The surface that the binder covers on the target, peptide methionine sulfoxide reductase MsrB, is a mixed one: a loop rich in proline and phenylalanine, a patch of strand residues with aromatic, histidine and cysteine side chains, and charged loops around the edge. The enzyme reduces oxidized methionine residues in proteins back to methionine. The sequence shown may be one domain of it.

Target sequence: MTNNKEERLKQLTRMQYEVTQKNGTEPPFQNEYWDLHEDGIYVDIVSGKPLFSSLDKFDAHCGWPSFTKPVDAGEIEEKLDTSHGMIRTEVRSKSADSHLGHVFPDGPGPDGLRYCINSAALRFVPKDDLEKEGYGEYVKLFERKKSGEES

The binder is a 64-residue minibinder made of four short helices.

Starting binder sequence: ESALMRRAKRLAVKEALKKFGSDAEKEYTRNINAMGKRGFISFILMAFENDIPPELEELLQELR

Modelled complex:
Amino acid sequence: MTNNKEERLKQLTRMQYEVTQKNGTEPPFQNEYWDLHEDGIYVDIVSGKPLFSSLDKFDAHCGWPSFTKPVDAGEIEEKLDTSHGMIRTEVRSKSADSHLGHVFPDGPGPDGLRYCINSAALRFVPKDDLEKEGYGEYVKLFERKKSGEES
Amino acid sequence: ESALMRRAKRLAVKEALKKFGSDAEKEYTRNINAMGKRGFISFILMAFENDIPPELEELLQELR
Repeated sequence: MTNNKEERLKQLTRMQYEVTQKNGTEPPFQNEYWDLHEDGIYVDIVSGKPLFSSLDKFDAHCGWPSFTKPVDAGEIEEKLDTSHGMIRTEVRSKSADSHLGHVFPDGPGPDGLRYCINSAALRFVPKDDLEKEGYGEYVKLFERKKSGEES
Repeated sequence: ESALMRRAKRLAVKEALKKFGSDAEKEYTRNINAMGKRGFISFILMAFENDIPPELEELLQELR
């Protein structure tokens, strides 16, 4: 509903608004999640839709949180930008149309991708809070088979 | 490391301070200076978006 999005946008900090709504970039090395190492998922700060998982997060030493892939590729939109004689790919969310950051071809995984994402576009939901916050379907990402648990 | 690369890194630190403030100056200096060429170019593209300072943009094109 449009009223819910408009009310959510009013709750954003200035930095969250500048990043998601005006395509800004937060300061490197001075943002909430660039060095976070906790299990959980990262959801769109506006829509609450899941975007990334801690399981795909890695230390790129670039100053922003970096991921090898999204947790839901269907919620990610990529837009090629060739302005200024440079090639880069902007990453946006579909449901909220939030600017998130960029994806680069210098990642460590098999696809070679690095999603470099502003913390201000994200809200972290710790693993232990997934079910109570309505993200219970993502609990299975952190489950491990335990041979003794069901014997 | 080339003189061109060192000049680009010094300018990038200066421009980052202008855009983001000086609270993390030591972090900018340390991390930018440690970057390889490919990572440095990606960092500039992320940090400045569509507003890359013209002198820095010229240096990036020379680095490619």

All structures here are models, and every statement about how well a design binds is a prediction that rests on a computed score for the modelled interface, not a measurement. Each mutant was compared with the baseline, the best-ranked design up to that point, and replaced it only if it ranked better.

In the starting model, helix 3 of the binder lay across the middle of the site. Its Met46 reached target residues Thr25, Trp64, Gly101, His102, Phe104 and Cys116, while its Leu45 touched Met86, Arg88 and Phe104. Phe20 on helix 1 covered Glu26, Pro27 and Pro28 of the target. The loop after helix 3 supplied Glu49 and Asn50, which hydrogen-bonded with polar residues of the target, and helix 4 rested near His84 and Met86.

The first mutant carried Leu45Asp, and it ranked worse than the baseline. Position 45 is on helix 3. Leucine had packed against the target's Met86, Arg88 and Phe104; aspartate kept the last two contacts and the backbone hydrogen bond to Arg88 but lost Met86. A short, charged side chain is probably a poor replacement for leucine beside methionine. The starting design remained the baseline.

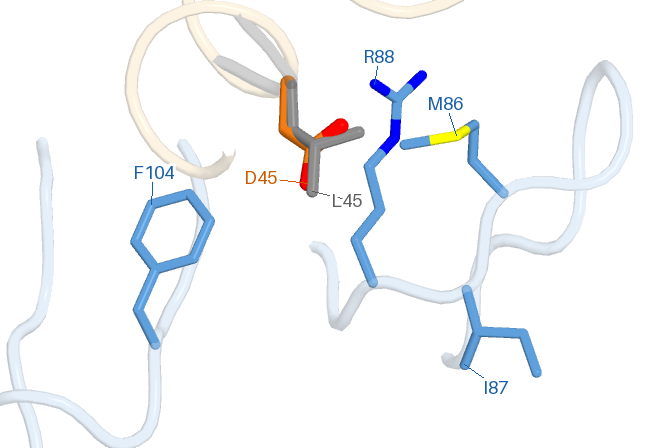
Close-up of Leu45Asp, with the old side chain in gray, the new one in orange and target residues Met86, Ile87, Arg88 and Phe104 in blue. In every panel, a dashed line is a polar contact in that particular model; the text follows the consensus of the predictions, so the two can differ.

Met46Leu + Leu60Phe came next, and this mutant ranked far worse. On helix 3, leucine at 46 still packed on the target's Trp64, His102, Phe104 and Cys116, but the contacts with Thr25 and Gly101 were gone, as was the backbone hydrogen bond to Thr25. On helix 4, phenylalanine at 60 touched Met86 just as leucine had. The contact losses at 46 are the more visible change, though the pair cannot be separated. The baseline was unchanged.

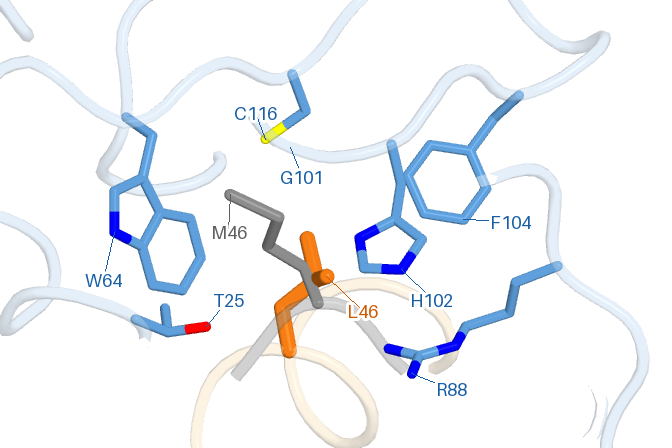
Close-up of Met46Leu, with target residues Thr25, Trp64, Arg88, Gly101, His102, Phe104 and Cys116.

With Phe20Ala, a single edit on helix 1, the mutant ranked worse. The phenylalanine ring had packed on Glu26, Pro27 and Pro28 of the target, whereas alanine only grazed Pro27 and Gln30. The likely reason is size: a methyl group cannot cover the proline surface that an aromatic ring covers. The starting design was kept.

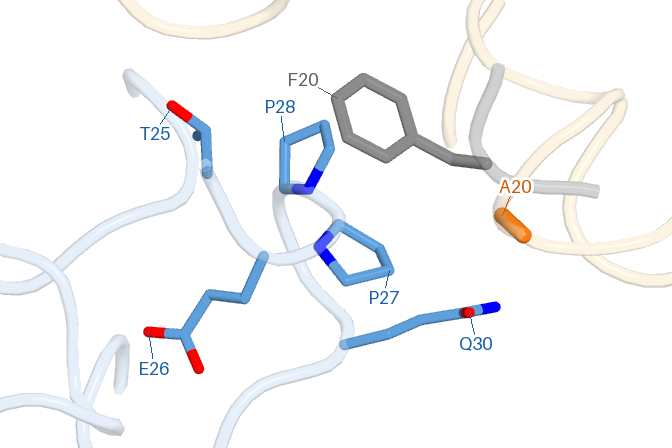
Close-up of Phe20Ala, with target residues Thr25, Glu26, Pro27, Pro28 and Gln30.

Asn50Ser, in the loop between helices 3 and 4, gave a mutant that ranked about the same as the baseline, so it was not carried forward. Asparagine had hydrogen-bonded through its side chain to the target's Ser83 and Arg88, and through its backbone to His84. Serine made none of these bonds and had only slight contact with His84 and Arg88. Why such a loss left the ranking level is not explained by the contacts.

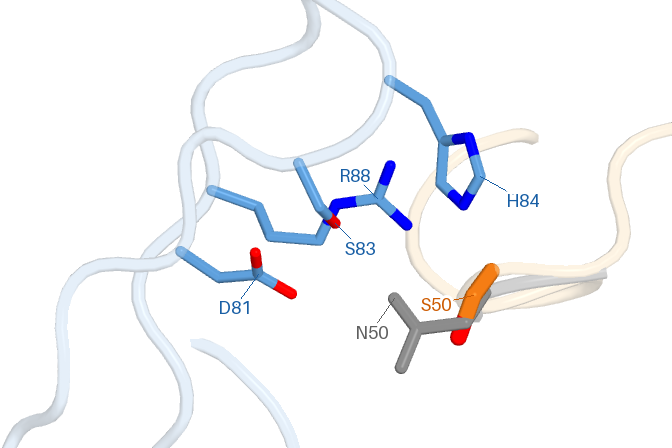
Close-up of Asn50Ser, with target residues Asp81, Ser83, His84 and Arg88.

The mutant with Phe20Met + Asn31Glu ranked far worse. Methionine at 20 still packed on the target's Pro27 and Pro28 but no longer on Glu26. At 31, on helix 2, glutamate kept the contact with Phe29 that asparagine had made and added a hydrogen bond to His61. That new bond did not rescue the design, and neither edit can be assigned the loss. The baseline stood.

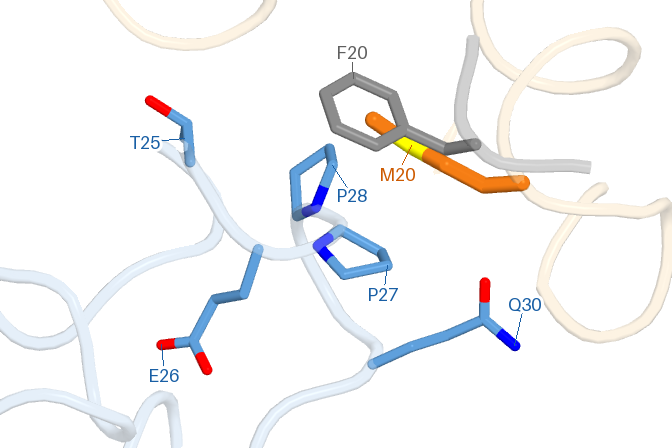
Close-up of Phe20Met, with target residues Thr25, Glu26, Pro27, Pro28 and Gln30.

Phe43Val + Glu49Asn followed, and the pair ranked worse. Phe43, on helix 3, had packed on the target's Pro28 and Trp64; valine kept Trp64, gave up Pro28 and touched Cys62 instead. In the loop, Glu49 had hydrogen-bonded to Thr25, His99 and His102. Asparagine replaced those bonds with one to the backbone of Asn23, while the backbone bond to Arg88 persisted. Both positions lost something, so the result cannot be divided between them. The starting design was still the baseline.

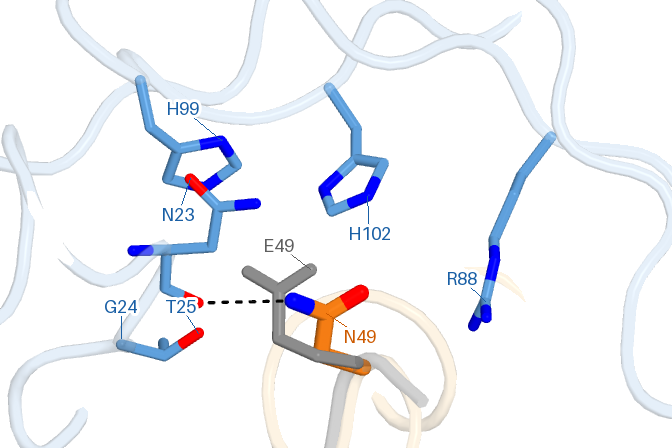
Close-up of Glu49Asn, with target residues Asn23, Gly24, Thr25, Arg88, His99 and His102.

Ala47Glu + Gln61His produced a mutant that ranked far worse. On helix 4, histidine at 61 looked like a gain, since it kept the target's Met86, added Gly85 and hydrogen-bonded to the backbone of His84. On helix 3, glutamate at 47 packed on Trp64, as alanine had. Placing a charge against that tryptophan may have been costly, but no mutant tested either edit alone. Nothing was carried forward.

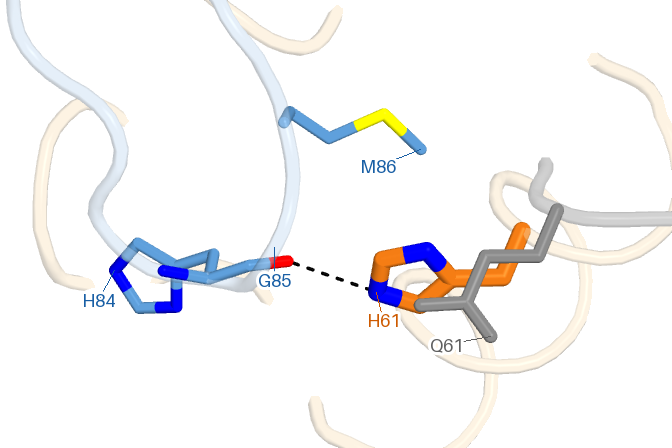
Close-up of Gln61His, with target residues His84, Gly85 and Met86.

In the next mutant, Phe20His + Arg38Val, the ranking was worse. Histidine at 20 held on to Pro27 and Pro28 of the target but not Glu26. Arg38, on helix 3, had hydrogen-bonded to the backbone of Pro105 and packed on Asp106; valine made only a slight contact with Asp106. Valine has neither the charge nor the polar group to replace arginine there, although the change at 20 may have contributed as well. The baseline did not move.

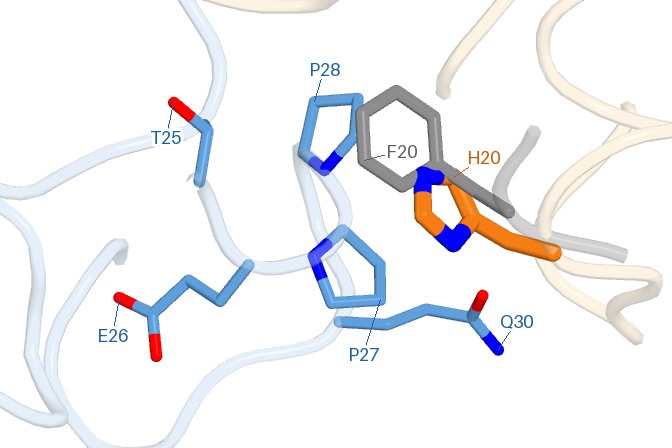
Close-up of Phe20His, with target residues Thr25, Glu26, Pro27, Pro28 and Gln30.

Leu45Asp was then tried again with a partner, as Leu45Asp + Glu57Tyr, and the mutant ranked worse. This time aspartate formed a salt bridge with the target's Arg88 and still packed on Phe104, but it again lost Met86. On helix 4, tyrosine at 57 hydrogen-bonded to the backbone of His84 and packed on both His84 and Met86. These apparent gains did not lift the predicted ranking, and the contacts do not show why. The starting design stayed in place.

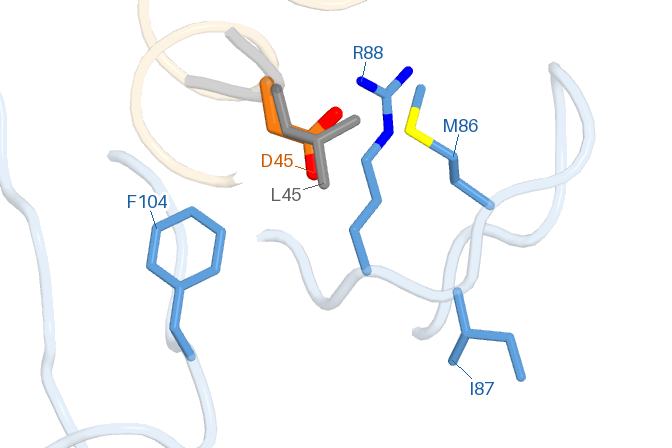
Close-up of Leu45Asp in the mutant that also carried Glu57Tyr, with target residues Met86, Ile87, Arg88 and Phe104.

Asn31Arg + Gly39Arg ranked better than the starting design, and this mutant became the new baseline. At 31, arginine packed on the target's Phe29 and also on Trp34, which asparagine had not reached. At 39, on helix 3, glycine had made no steady contact. Arginine there formed a salt bridge with Asp106, hydrogen-bonded to the backbones of Ala60 and Asp106, and packed on Ala60 and Arg114. Pairing a positive charge with Asp106 is a plausible source of the gain, even with Arg114 close by, but the two edits arrived together and their shares are unknown.

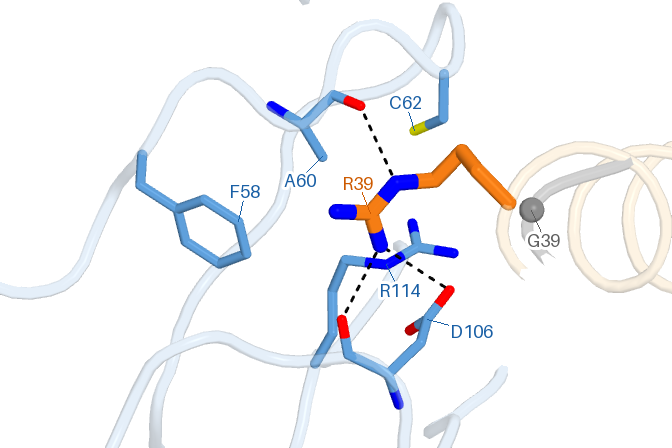
Close-up of Gly39Arg, with target residues Phe58, Ala60, Cys62, Asp106 and Arg114.

On this new baseline, the single edit Leu45Asp ranked about the same. Leucine in the new baseline model packed only on the target's Phe104, and aspartate touched both Phe104 and Arg88. With no Met86 contact left to lose, the swap may have cost less than it did in the starting design. The double-arginine design was retained.

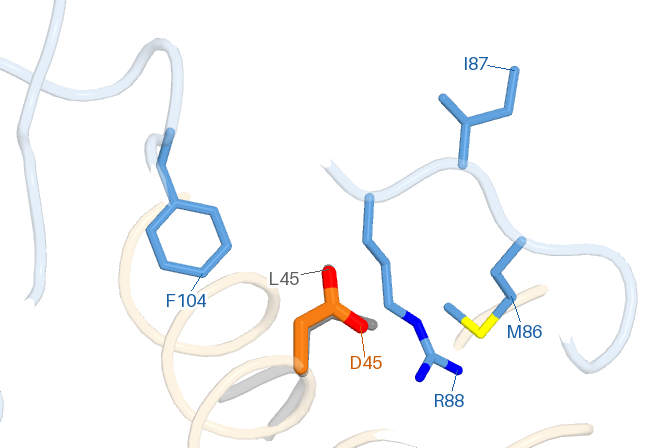
Close-up of Leu45Asp on the double-arginine baseline, with target residues Met86, Ile87, Arg88 and Phe104.

Met46Val, again a single edit, ranked far worse. Valine kept the backbone hydrogen bond to the target's Thr25 and packed on Trp64, His102, Phe104 and Cys116, but its contacts with Thr25 and Gly101 disappeared. Valine is shorter than methionine and probably leaves part of this pocket unfilled. The baseline was unchanged.

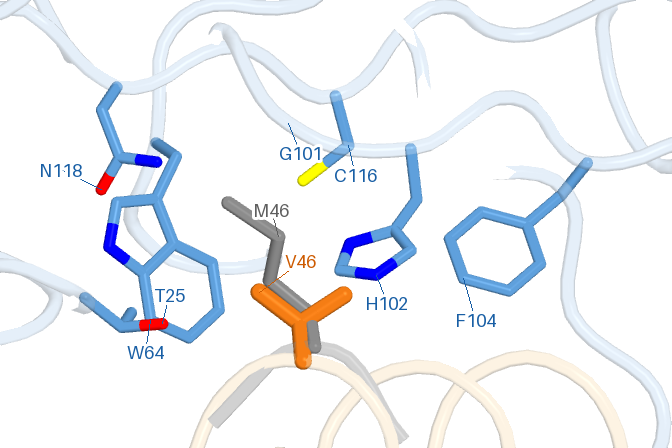
Close-up of Met46Val, with target residues Thr25, Trp64, Gly101, His102, Phe104, Cys116 and Asn118.

Met46His, at the same position, ranked about the same as the baseline. Histidine kept the backbone bond to Thr25 and packed on the target's Trp64, Gly101, Phe104 and Cys116, and it exchanged methionine's packing on His102 for a hydrogen bond. A ring of fair size that can also hydrogen-bond seems able to stand in for methionine here. With no improvement, methionine was kept.

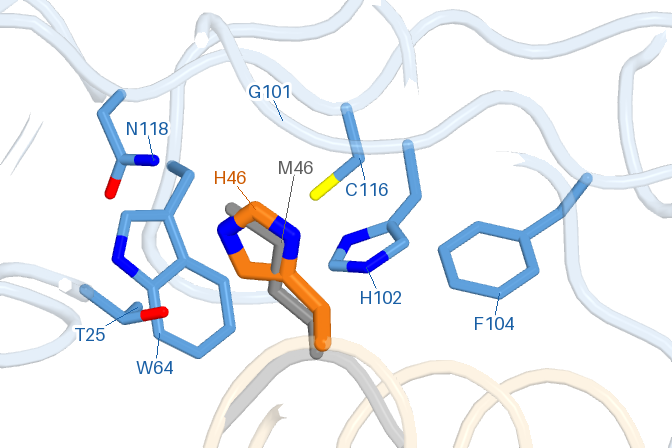
Close-up of Met46His, with target residues Thr25, Trp64, Gly101, His102, Phe104, Cys116 and Asn118.

Arg31Lys, on helix 2, also left the ranking about the same. Lysine packed on the target's Phe29 but lost the contact with Trp34. Both side chains are long and positively charged, which may be why the exchange was neutral. Arginine remained in the baseline.

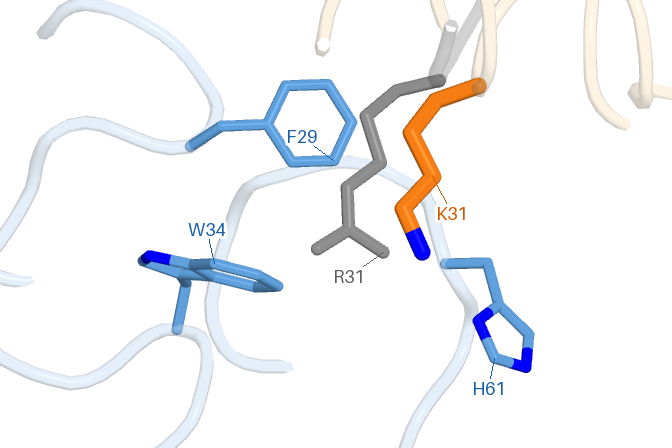
Close-up of Arg31Lys, with target residues Phe29, Trp34 and His61.

Ala24Glu ranked better and became the new baseline. Position 24 lies in the loop between helices 1 and 2, where alanine had packed on the target's Gln30. Glutamate made only slight contact with that residue. Elsewhere, Leu45 regained packing on Arg88 and Glu57 on His84, but the direct contacts do not account for the improvement.

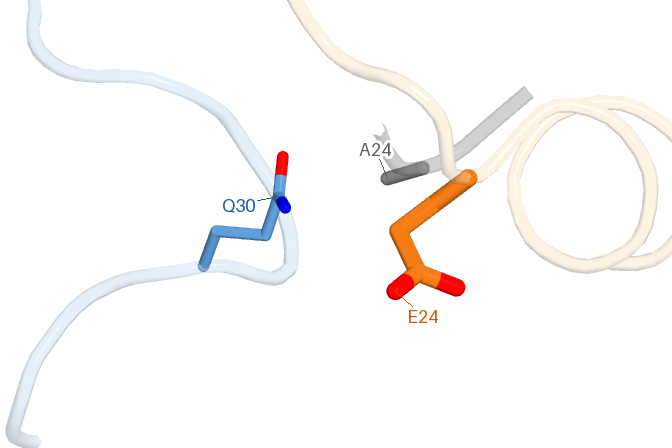
Close-up of Ala24Glu, with target residue Gln30.

The mutant carrying Arg31Trp + Glu49Asn ranked far worse than this baseline. Tryptophan at 31 only skimmed the target's Phe29 and lost Trp34. Asparagine at 49 made no steady contact, so the hydrogen bonds of Glu49 to Thr25 and His102 vanished, along with its backbone bond to Arg88. Arg39 also lost its salt bridge with Asp106. So much changed at once that neither edit can be blamed alone. The baseline with Glu24 was kept.

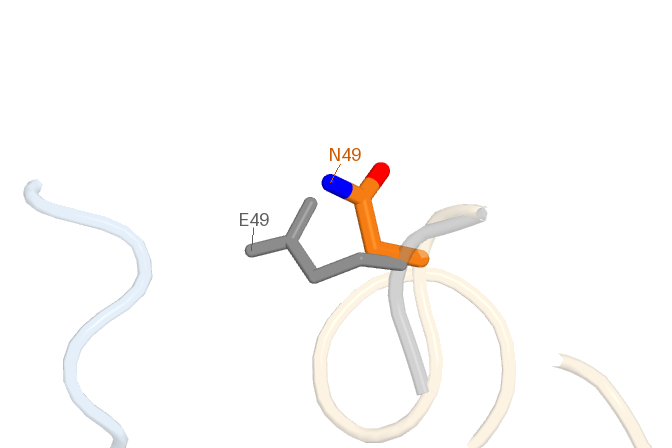
Close-up of Glu49Asn in the mutant that also carried Arg31Trp, with the old binder laid onto the new pose and no target residue close enough to be drawn.

Arg31Leu, tested alone, ranked far worse. Leucine still packed on the target's Phe29 but not on Trp34, and further away Arg39 lost its packing on Ala60 and Asn50 its hydrogen bond to Ser83. Lysine had also missed Trp34 without penalty, so the missing positive charge is the likelier problem. The baseline held.

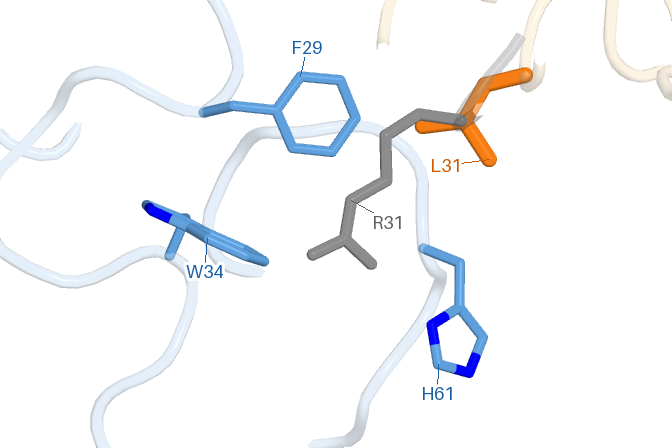
Close-up of Arg31Leu, with target residues Phe29, Trp34 and His61.

Arg31Lys, repeated on the baseline that now contained Glu24, ranked about the same. As before, lysine packed on the target's Phe29 and gave up Trp34. Retaining the positive charge again appears to be enough, and arginine stayed.

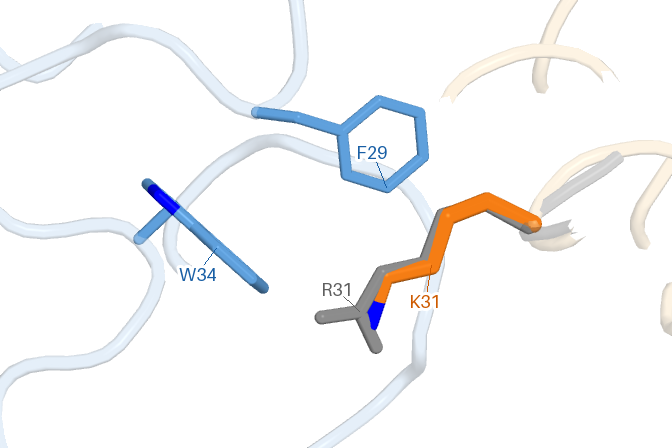
Close-up of Arg31Lys on the Glu24 baseline, with target residues Phe29 and Trp34.

The best design overall was therefore the starting binder with Asn31Arg + Gly39Arg + Ala24Glu, and it ranked far better than the start.

Final binder sequence: ESALMRRAKRLAVKEALKKFGSDEEKEYTRRINAMGKRRFISFILMAFENDIPPELEELLQELR

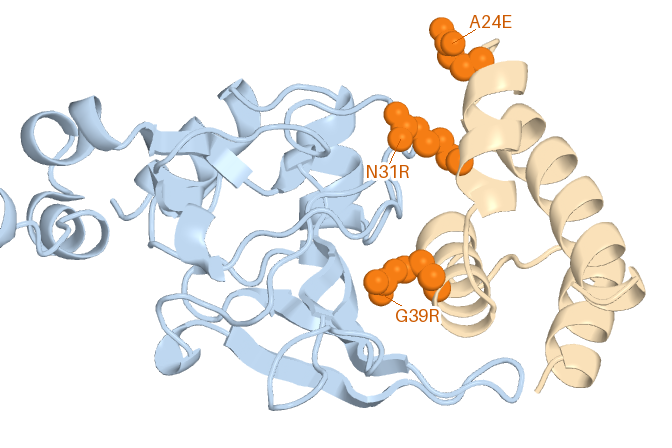
The whole final complex, with the target in pale blue, the binder in pale orange and the side chains that differ from the start as orange spheres.

Taken together, the predictions favor a binder that fills the center of this site and places charge at its edges. Position 46 carries the center and needs a sizeable side chain: methionine or histidine served, valine ranked far worse alone, and leucine did so in a pair. Position 20 favors a broad aromatic ring over the target's Pro27 and Pro28; alanine was worse alone, and methionine and histidine appeared only in losing pairs. Position 45 favors leucine when it can reach Met86, though aspartate was tolerated once.

At position 31 the predictions favor a long, positive side chain near Phe29, either arginine or lysine. Leucine is best avoided, and glutamate and tryptophan are doubtful, having failed in pairs. Arginine at 39 suits the acidic Asp106, but its benefit was never separated from that of Arg31. Glutamate at 24 helped for reasons the contacts leave open.

Elsewhere the advice is more tentative. Keeping Glu49, with its bonds to Thr25 and His102, looks prudent, since asparagine there was in two losing pairs. Phe43, Arg38 and the small Ala47 also seem worth keeping, though each was changed only alongside another edit. Asn50 tolerated serine in the starting design, so its hydrogen bonds may matter less than they appear to. More generally, an added contact was no guarantee of a better predicted ranking.